# Substitutions in an antibody Fv directed at a DUF4351 protein

The target is a DUF4351 domain-containing protein from unclassified Candidatus Kentron.

Target sequence: MMSQFARDITKTARQEALREGVQQGMQRGRQEGEAGLLLRQLSRRFHPLPDEITQRIHTADPNTIETWADRILDAKSLDEVFWE

Starting Fv, numbered sequentially along each chain: VH: QVQLPESGPRLVKPSETLSLTCSVSGESISSGLSVWTWIRQHPGKGLEWIGNIFSAGRAEYSPSLKTRLTISIDTSKNQFYLRLNSATAADTAVYYCARIALMFPSPSGLHFGMDVWGQGTTVTVSS VL: DIVMTQSPLSLPVTPGEPASISCRSSQSLLNSSGNNRLDWYLQKPGQSPQLLIYLVSNRLSGVPDRFSGSGSGTYFTLKISRVEAEDVGVYYCMQRLQRPPTFGQGTKVEIK

Folding the sequences together gives this model.
């Protein structure tokens, strides 16, 4: 639903405060959920996590969080997850 | 304050192995917060990336040097190393180690570039 | 490899006047997250290189605000609004979109 919603926004360039507010709220909720899951996965593999990682992940955009999540399975150390 | 002195400034004979040590202070190289890098500077070509090493020991190498190059790490000594086999005059350069910090607050990104550099060490490959 | 081309290669300046250095890449430096992976370094005489600006326009802590970076895609600019004597040295752009990361040839800034 969320990715389909984002892809279908080309219908109009109209700026509606309500529509933008709902989309921003959904994006924020998804970002927070993804950050929490990533932190749990990192903690399981690389315990203990430095505090800096918690702060950085909470401020990262969803595409960045998804990139890091994809790397967790192959990374042998914490730095490999965040390396580009 | 992180410091990265290089050691082993050397005259190296052709065909021998160029070996350098980067001694890291002010940060643990096993923290996973940084990636550790070798760069060299040729008199006529400027700056060239040699390779990186991660705390678990995996390294990435410049394709042009890969067949002669080994980068290794010793987390107990807080050091990482460069070995370049079969040296030629083209390997004459100033060699730097550098840090790429991955995880500190940044307005726009995942990591900085090479934000801390060693002082550099000159290696001359000559008979 | 991505080729980085700087212009000019030599830039004599008068203190107090502006300076501008351009950097062109052989392909776009924009990544999937919307960041152009381009950094600027300064090597002052007798010193190691130092990072000035990362990801096009972000000044590293301690870098004076007279330095600014801009650009997108394949063309990037470093500007110094009012050159000071301490700004002399060789400026390098570097791409870190693809490995190997690659540097421009350098622009030597000197007082005339």
């Amino acid at each position: 639903m969320m990715s389909q919603f984002a892809r279908d926004i080309t219908k109009t360039a109209r700026q509606e405060a309500l529509r933008e507010g709902v989309q921003q709220g959904m994006q924020r909720g998804r970002q927070e959920g993804e950050a929490g899951l990533l932190l749990r996965q990192l903690s399981r593999r690389f315990h203990p996590l430095p505090d800096e990682i918690t702060q950085r992940i909470h401020t990262a955009d969803p595409n960045t969080i998804e990139t890091w999540a994809d790397r967790i399975l192959d990374a042998k150390s914490l730095d490999e997850v965040f390396w580009e | 304050q992180v410091q990265l002195p290089e050691s082993g400034p050397r005259l190296v004979k052709p065909s021998e192995t160029l070996s350098l040590t980067c001694s890291v202070s002010g940060e643990s190289i096993s923290s996973g917060l940084s990636v550790w890098t070798w760069i060299r500077q040729h008199p006529g070509k400027g700056l060239e990336w040699i390779g990186n090493i991660f705390s678990a020991g995996r390294a990435e190498y410049s394709p042009s040097l890969k067949t002669r190059l080994t980068i290794s790490i010793d987390t107990s000594k807080n050091q990482f190393y460069l070995r370049l086999n079969s040296a030629t005059a083209a390997d004459t350069a100033v060699y730097y180690c550098a840090r790429i910090a991955l995880m500190f607050p940044s307005p726009s990104g995942l990591h900085f570039g090479m934000d801390v550099w060693g002082q550099g060490t000159t290696v001359t490959v000559s008979s | 490899d991505i080729v980085m081309t700087q212009s000019p290669l030599s830039l004599p300046v008068t203190p107090g006047e502006p300076a501008s250095i351009s950097c062109r890449s052989s392909q776009s430096l924009l990544n999937s997250s919307g960041n152009n992976r381009l950094d600027w370094y300064l090597q002052k005489p007798g010193q190691s290189p130092q990072l000035l600006i990362y990801l096009v326009s972000n000044r590293l802590s301690g870098v004076p605000d007279r330095f600014s970076g801009s650009g997108s895609g394949t063309y990037f600019t470093l500007k110094i609004s009012r050159v000071e004597a301490e700004d002399v040295g060789v400026y390098y752009c570097m791409q870190r979109l693809q490995r190997p990361p690659t540097f421009g040839q350098g622009t030597k800034v000197e007082i005339k």

Every structure here, and every judgment that binding rises, falls or holds, is computed rather than measured.

## Heavy-chain G32H and F54S

What heavy-chain G32H and F54S produce is weaker predicted binding than the starting Fv, which is the initial working design. Originally, G32 grazes target L78 and D79, while F54 lies against target D79, E80 and W83. The variant cannot be placed reliably on the target, but serine probably gives up much of the ring's packing, and histidine may crowd a spot where glycine fits.

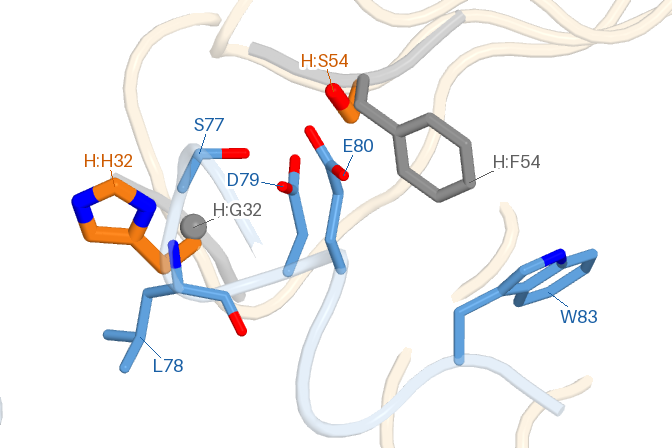
Heavy-chain G32H and F54S are laid onto the earlier pose near target L78, D79, E80 and W83, with old side chains gray, new ones orange and target residues blue. Throughout, dashed lines are the polar contacts of just the one model drawn; the description keeps to bonds found in a majority of the models.

## Heavy-chain E60W and light-chain R99L

When you put heavy-chain E60W and light-chain R99L into the binder, predicted affinity falls. In the working design, E60 hydrogen-bonds to target W83, and R99 rests on that tryptophan while bonding to the backbone of target E84. The new contacts are uncertain, though neither replacement can reproduce the original polar chemistry.

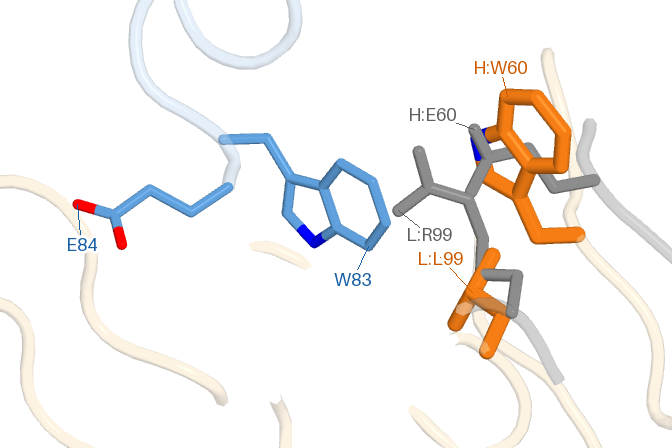
Heavy-chain E60W and light-chain R99L appear with target W83 and E84.

## Heavy-chain N52S and G109F

In models of the complex, the variant with heavy-chain N52S and G109F binds about as favorably as the working design. S52 settles against target W83, which N52 only brushed, and F109 trades glycine's backbone hydrogen bond to target R56 for packing. Light-chain S33 gains a hydrogen bond to target T64, while heavy-chain E60 loses its bond to W83. Gains and losses appear to cancel, and neither substitution is kept.

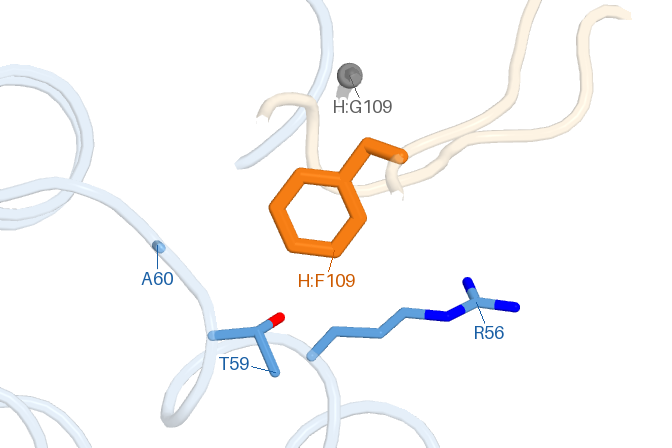
Heavy-chain G109F is shown beside target R56, T59 and A60.

## Heavy-chain L33D and S55T

If heavy-chain L33D and S55T are tested together, they are expected to come out far behind the working design. L33 ordinarily covers target P50, and S55 hydrogen-bonds to target D79 through backbone and side chain. No dependable pose emerges, but aspartate is a plausible liability, putting negative charge beside a nonpolar proline on an already acidic surface.

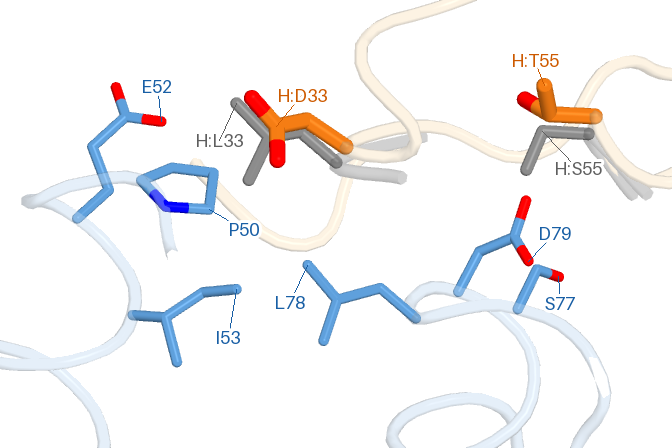
Heavy-chain L33D and S55T are overlaid on the earlier pose near target P50, E52 and D79.

## Heavy-chain S55N and H111L

Heavy-chain S55N with H111L yields weaker computed binding than the working design. The pair replaces both the serine bonded to target D79 and a histidine lying against target W83. Asparagine's longer reach or the loss of the flat ring could be responsible, but the modelled complex is too uncertain to say.

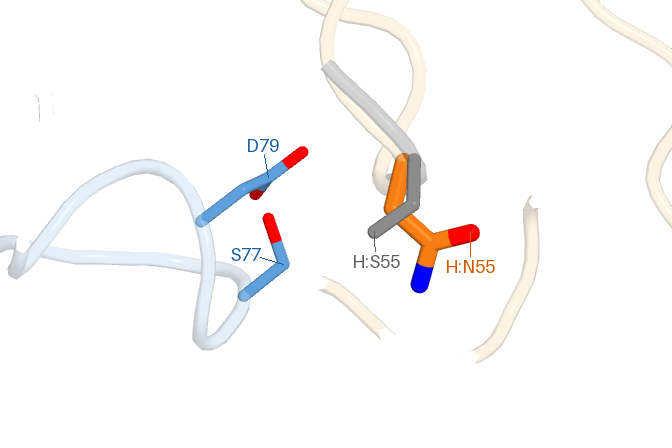
Heavy-chain S55N is drawn with target S77 and D79.

## Heavy-chain E60V and light-chain S32D

With heavy-chain E60V and light-chain S32D in the binder, predicted affinity drops below that of the working design. Valine cannot accept the hydrogen bond that E60 receives from target W83, whereas S32 has no lasting contact to lose. The variant's position is unresolved, so an effect of the added aspartate cannot be excluded.

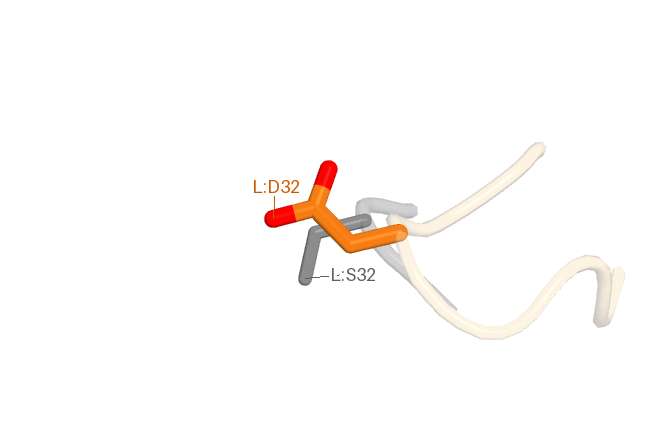
Light-chain S32D is shown with no target residue close enough to draw.

## Heavy-chain G32L and H111F

In the modelled complex, the variant with heavy-chain G32L and H111F binds far less favorably than the working design. Phenylalanine preserves a ring where H111 meets target W83, while leucine adds bulk where G32 skims target L78 and D79. Crowding at position 32 would also fit the G32H result, but there is no trustworthy pose to confirm it. The starting Fv remains the working design.

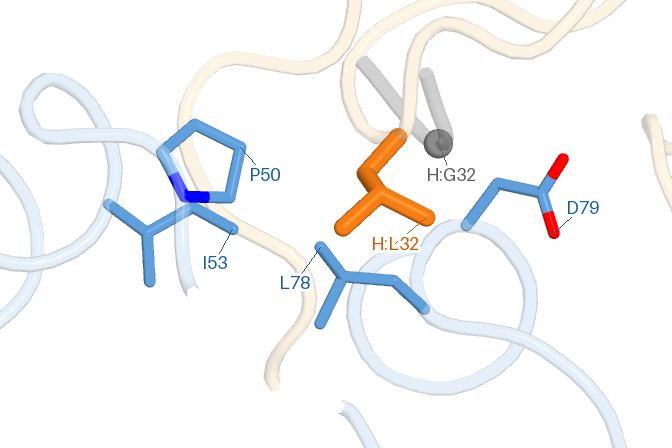
Heavy-chain G32L is superimposed on the earlier pose among target P50, I53, L78 and D79.

## Heavy-chain S108K and light-chain R99F

Tested together, heavy-chain S108K and light-chain R99F are predicted to finish ahead of the working design. K108, in CDR-H3, reaches target T59, where serine made no stable contact. F99 gives up arginine's contacts with target W83 and E84 and finds no steady partner.

The pose also shifts. Heavy-chain L102 moves from target D79 to I53, heavy-chain V35 and L110 gain packing against target D79 and R56 respectively, and heavy-chain R58 loses its packing against target E80. The benefit may come from this reseating as much as from either side chain. Both substitutions are carried forward.

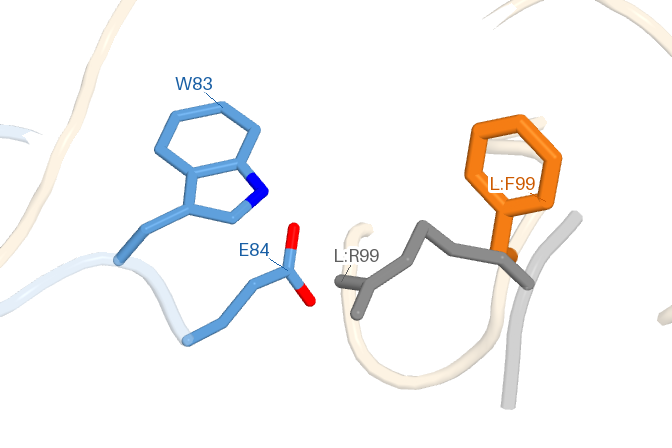
Light-chain R99F appears beside target W83 and E84.

## Heavy-chain I100N and light-chain P101F

What heavy-chain I100N and light-chain P101F produce is tighter predicted binding. N100 lies against target W83 just as isoleucine did, and F101 now joins it, where proline had no persistent contact. Light-chain R37 also gains packing against target E84. Fuller enclosure of the large indole ring is a likely explanation, although the two effects are not separated. Both substitutions enter the working design.

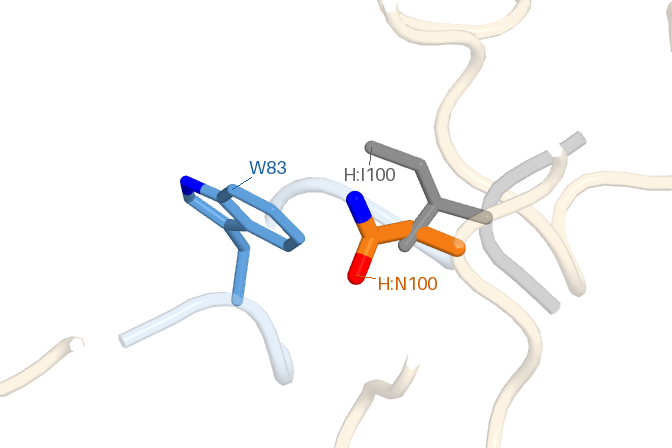
Heavy-chain I100N is shown with target W83.

## Heavy-chain L110I and light-chain F99R

When you add heavy-chain L110I and the light-chain reversion F99R, predicted affinity rises. I110 keeps leucine's contacts with target R56, W68 and F82 and picks up target I53, which heavy-chain L102 releases. R99 recovers its hydrogen bond to the backbone of target E84. Isoleucine's branching may suit this largely hydrophobic patch, and the result hints that F99 was a passenger in the earlier gain. This variant becomes the working design.

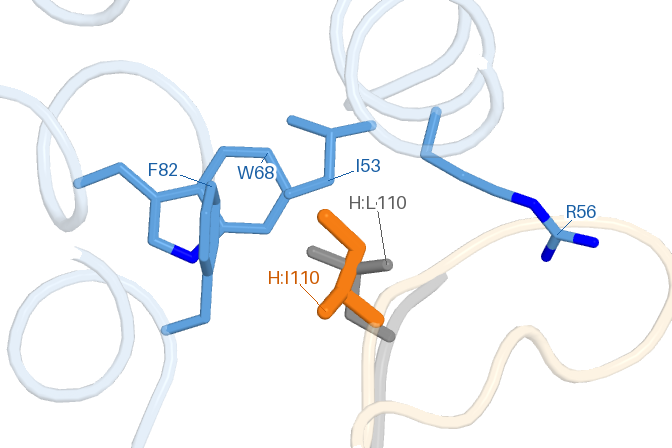
Heavy-chain L110I sits among target I53, R56, W68 and F82.

## Heavy-chain V35P and E60K

In the computed complex, the variant with heavy-chain V35P and E60K binds far less favorably than the working design. P35 retains valine's packing against target D79 and W83, but K60 loses the hydrogen bond to W83, and light-chain R99 loses its bond to target E84. Lysine cannot accept a bond from the indole and may repel that arginine. Proline could also strain the backbone in ways the contacts do not reveal.

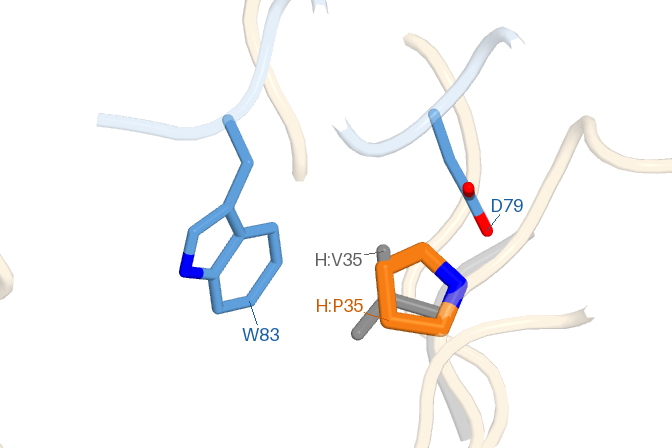
Heavy-chain V35P is drawn beside target D79 and W83.

## Heavy-chain F54L and light-chain N31D

If heavy-chain F54L and light-chain N31D are tested, they are expected to come out about level with the working design. L54 covers target D79, E80 and W83 as phenylalanine did, and D31 loses only a glancing contact with target E84. Position 54 therefore seems able to manage with a nonpolar side chain that is not aromatic. The pair is not adopted.

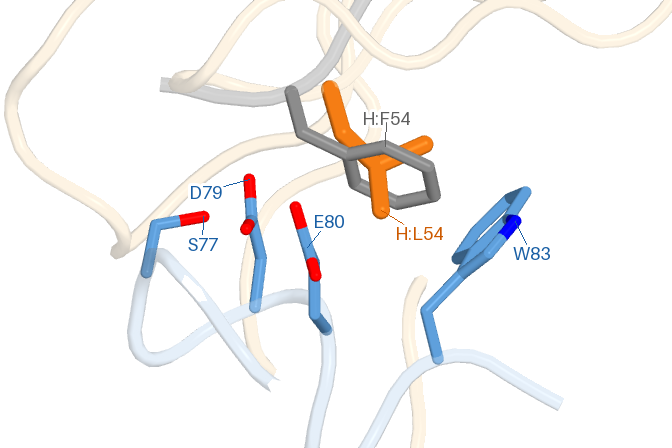
Heavy-chain F54L appears with target S77, D79, E80 and W83.

## Heavy-chain A56N and I110Y

Heavy-chain A56N with I110Y gives far weaker predicted binding than the working design. N56 keeps alanine's contact with target K76 and adds hydrogen bonds to target S77 and E80. Y110 stays on target W68 and F82, touches T64 and bonds to W68, R71 and E84, but leaves I53 and R56.

Meanwhile, heavy-chain P105, K108 and G109 lose their backbone hydrogen bonds to target R56, while heavy-chain S106 gains such a bond. The larger tyrosine may displace CDR-H3. New polar contacts need not compensate, since each requires giving up bonds to water.

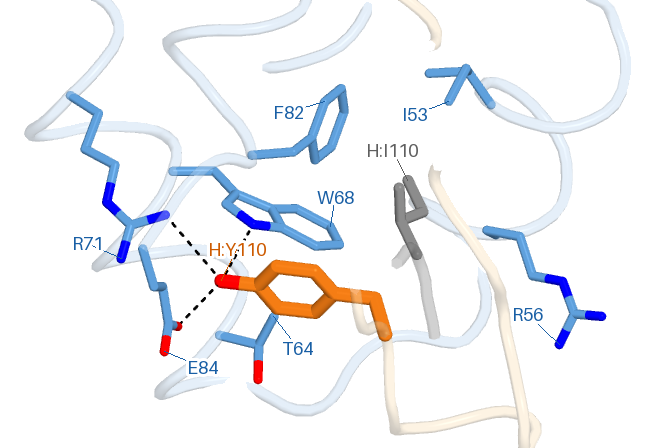
Heavy-chain I110Y is shown among target I53, R56, W68, R71, F82 and E84.

## Heavy-chain F54H and A56N

When heavy-chain F54H and A56N go into the working design, computed affinity falls sharply. H54 still lies against target E80 and W83 but exchanges packing on D79 for a hydrogen bond. N56 remains on target K76 and bonds to E80. However, heavy-chain S55 loses its bonds to D79, and heavy-chain K108 its backbone bond to target R56. The new polar groups appear to disturb CDR-H2, and A56N is suspect because both variants containing it fare so poorly.

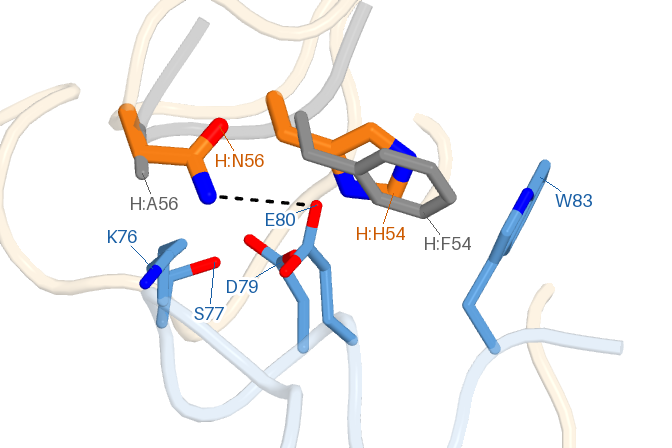
Heavy-chain F54H and A56N are drawn with target K76, D79, E80 and W83.

## Heavy-chain F54Y and E60W

In the models, the variant with heavy-chain F54Y and E60W binds much less favorably than the working design. Tyrosine adds a hydroxyl where F54 meets target D79, E80 and W83, and a bulky tryptophan replaces the glutamate bonded to W83. Overcrowding is plausible, although no binding geometry can be assigned with confidence.

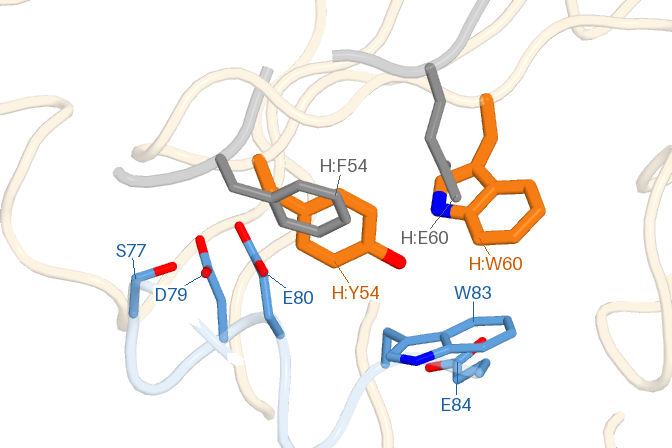
Heavy-chain F54Y and E60W appear near target D79, E80, W83 and E84.

## Heavy-chain F104W and P105S

Put to the test, heavy-chain F104W and P105S are expected to trail the working design by a wide margin. W104 preserves packing against target E52, I53 and R56 but loses the backbone bond to R56, and S105 only grazes that arginine, to which the proline backbone was bonded. Heavy-chain K108 also lets go of R56 as heavy-chain S106 bonds to it, and heavy-chain I110 leaves target I53. A larger ring, the loss of proline's rigidity, or both probably reshape the loop.

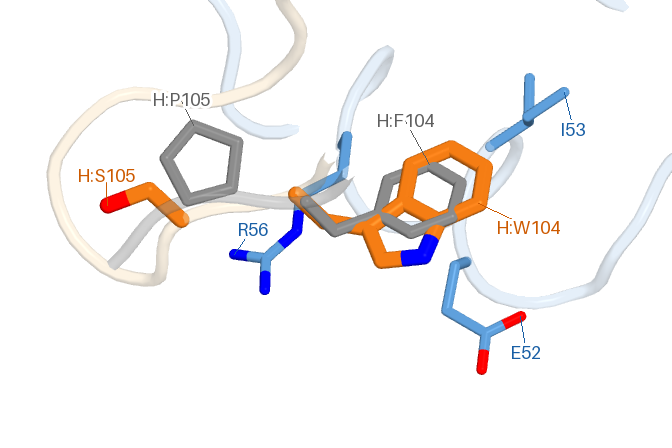
Heavy-chain F104W and P105S are shown beside target E52, I53 and R56.

## Heavy-chain S55K and light-chain R37V

What heavy-chain S55K and light-chain R37V produce is essentially unaltered predicted binding. K55 rests against target S77 instead of bonding to D79, and V37 drops arginine's contact with target E84. Heavy-chain G32 and V35 lose contacts with D79, and heavy-chain K108 its backbone bond to target R56, while heavy-chain L33 gains packing against target L78 and D79. The contacts do not fully explain why these losses cost so little, though lysine's charge may help near acidic residues. The working design is unchanged.

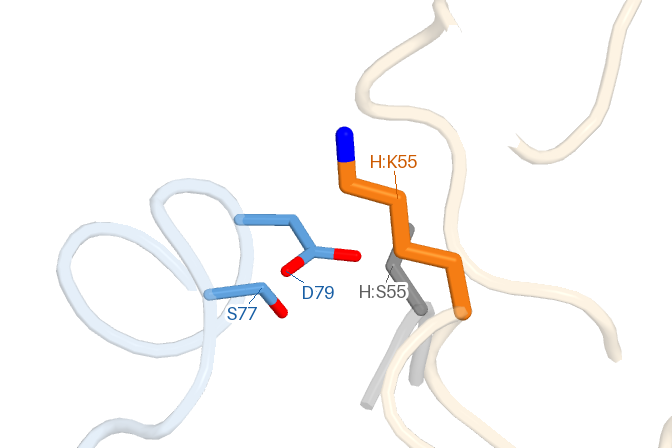
Heavy-chain S55K is drawn with target S77 and D79.

## The resulting design and the target's preferences

The best design overall carries heavy-chain I100N, S108K and L110I and light-chain P101F, with light-chain R99 restored. It is predicted to bind far better than the starting Fv, and its interface is modelled with confidence.

Final sequence: VH: QVQLPESGPRLVKPSETLSLTCSVSGESISSGLSVWTWIRQHPGKGLEWIGNIFSAGRAEYSPSLKTRLTISIDTSKNQFYLRLNSATAADTAVYYCARNALMFPSPKGIHFGMDVWGQGTTVTVSS VL: DIVMTQSPLSLPVTPGEPASISCRSSQSLLNSSGNNRLDWYLQKPGQSPQLLIYLVSNRLSGVPDRFSGSGSGTYFTLKISRVEAEDVGVYYCMQRLQRPFTFGQGTKVEIK

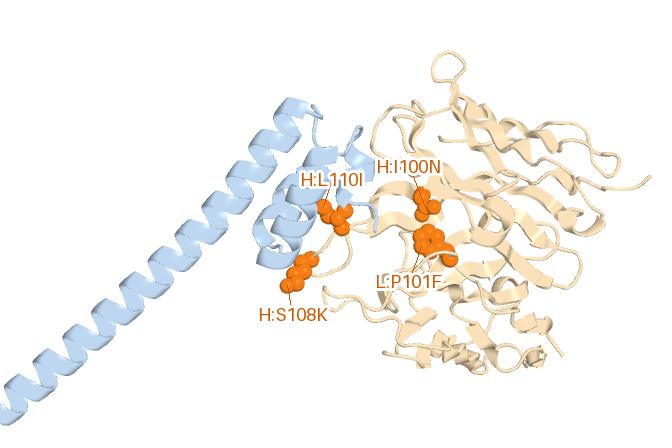
The whole final complex shows the target in pale blue, the binder in pale orange and the side chains that differ from the start as orange spheres.

The predictions favor a binder that encloses target W83. Heavy-chain V35, N52, F54, N100 and F112 and light-chain R96 and F101 supply the packing, while heavy-chain E60 offers a hydrogen-bond acceptor and light-chain R99 reaches the backbone of target E84. Heavy-chain position 54 appears to suit nonpolar phenylalanine or leucine. Glutamate is the safest choice at heavy-chain position 60, since every variant replacing it scores lower, although its hydrogen bond can be lost without a net penalty.

They also favor a CDR-H3 that presents the backbone of heavy-chain F104, P105, K108 and G109 to target R56, with a branched aliphatic side chain at position 110 against target I53, W68 and F82. Around target K76, D79 and E80, the favored arrangement keeps heavy-chain G32 and A56 small and heavy-chain R58 positive, with nonpolar heavy-chain L33 on target P50. Heavy-chain S55 bonds to D79, though lysine is tolerated there alongside light-chain R37V.

The models argue against bulk at heavy-chain position 32, negative charge at 33, polar groups at 54 and 56, and larger rings at 104 and 110. Because every variant changes a pair of residues, these preferences remain inferences. Extra hydrogen bonds are not enough for predicted affinity when they come at the expense of the existing loop contacts.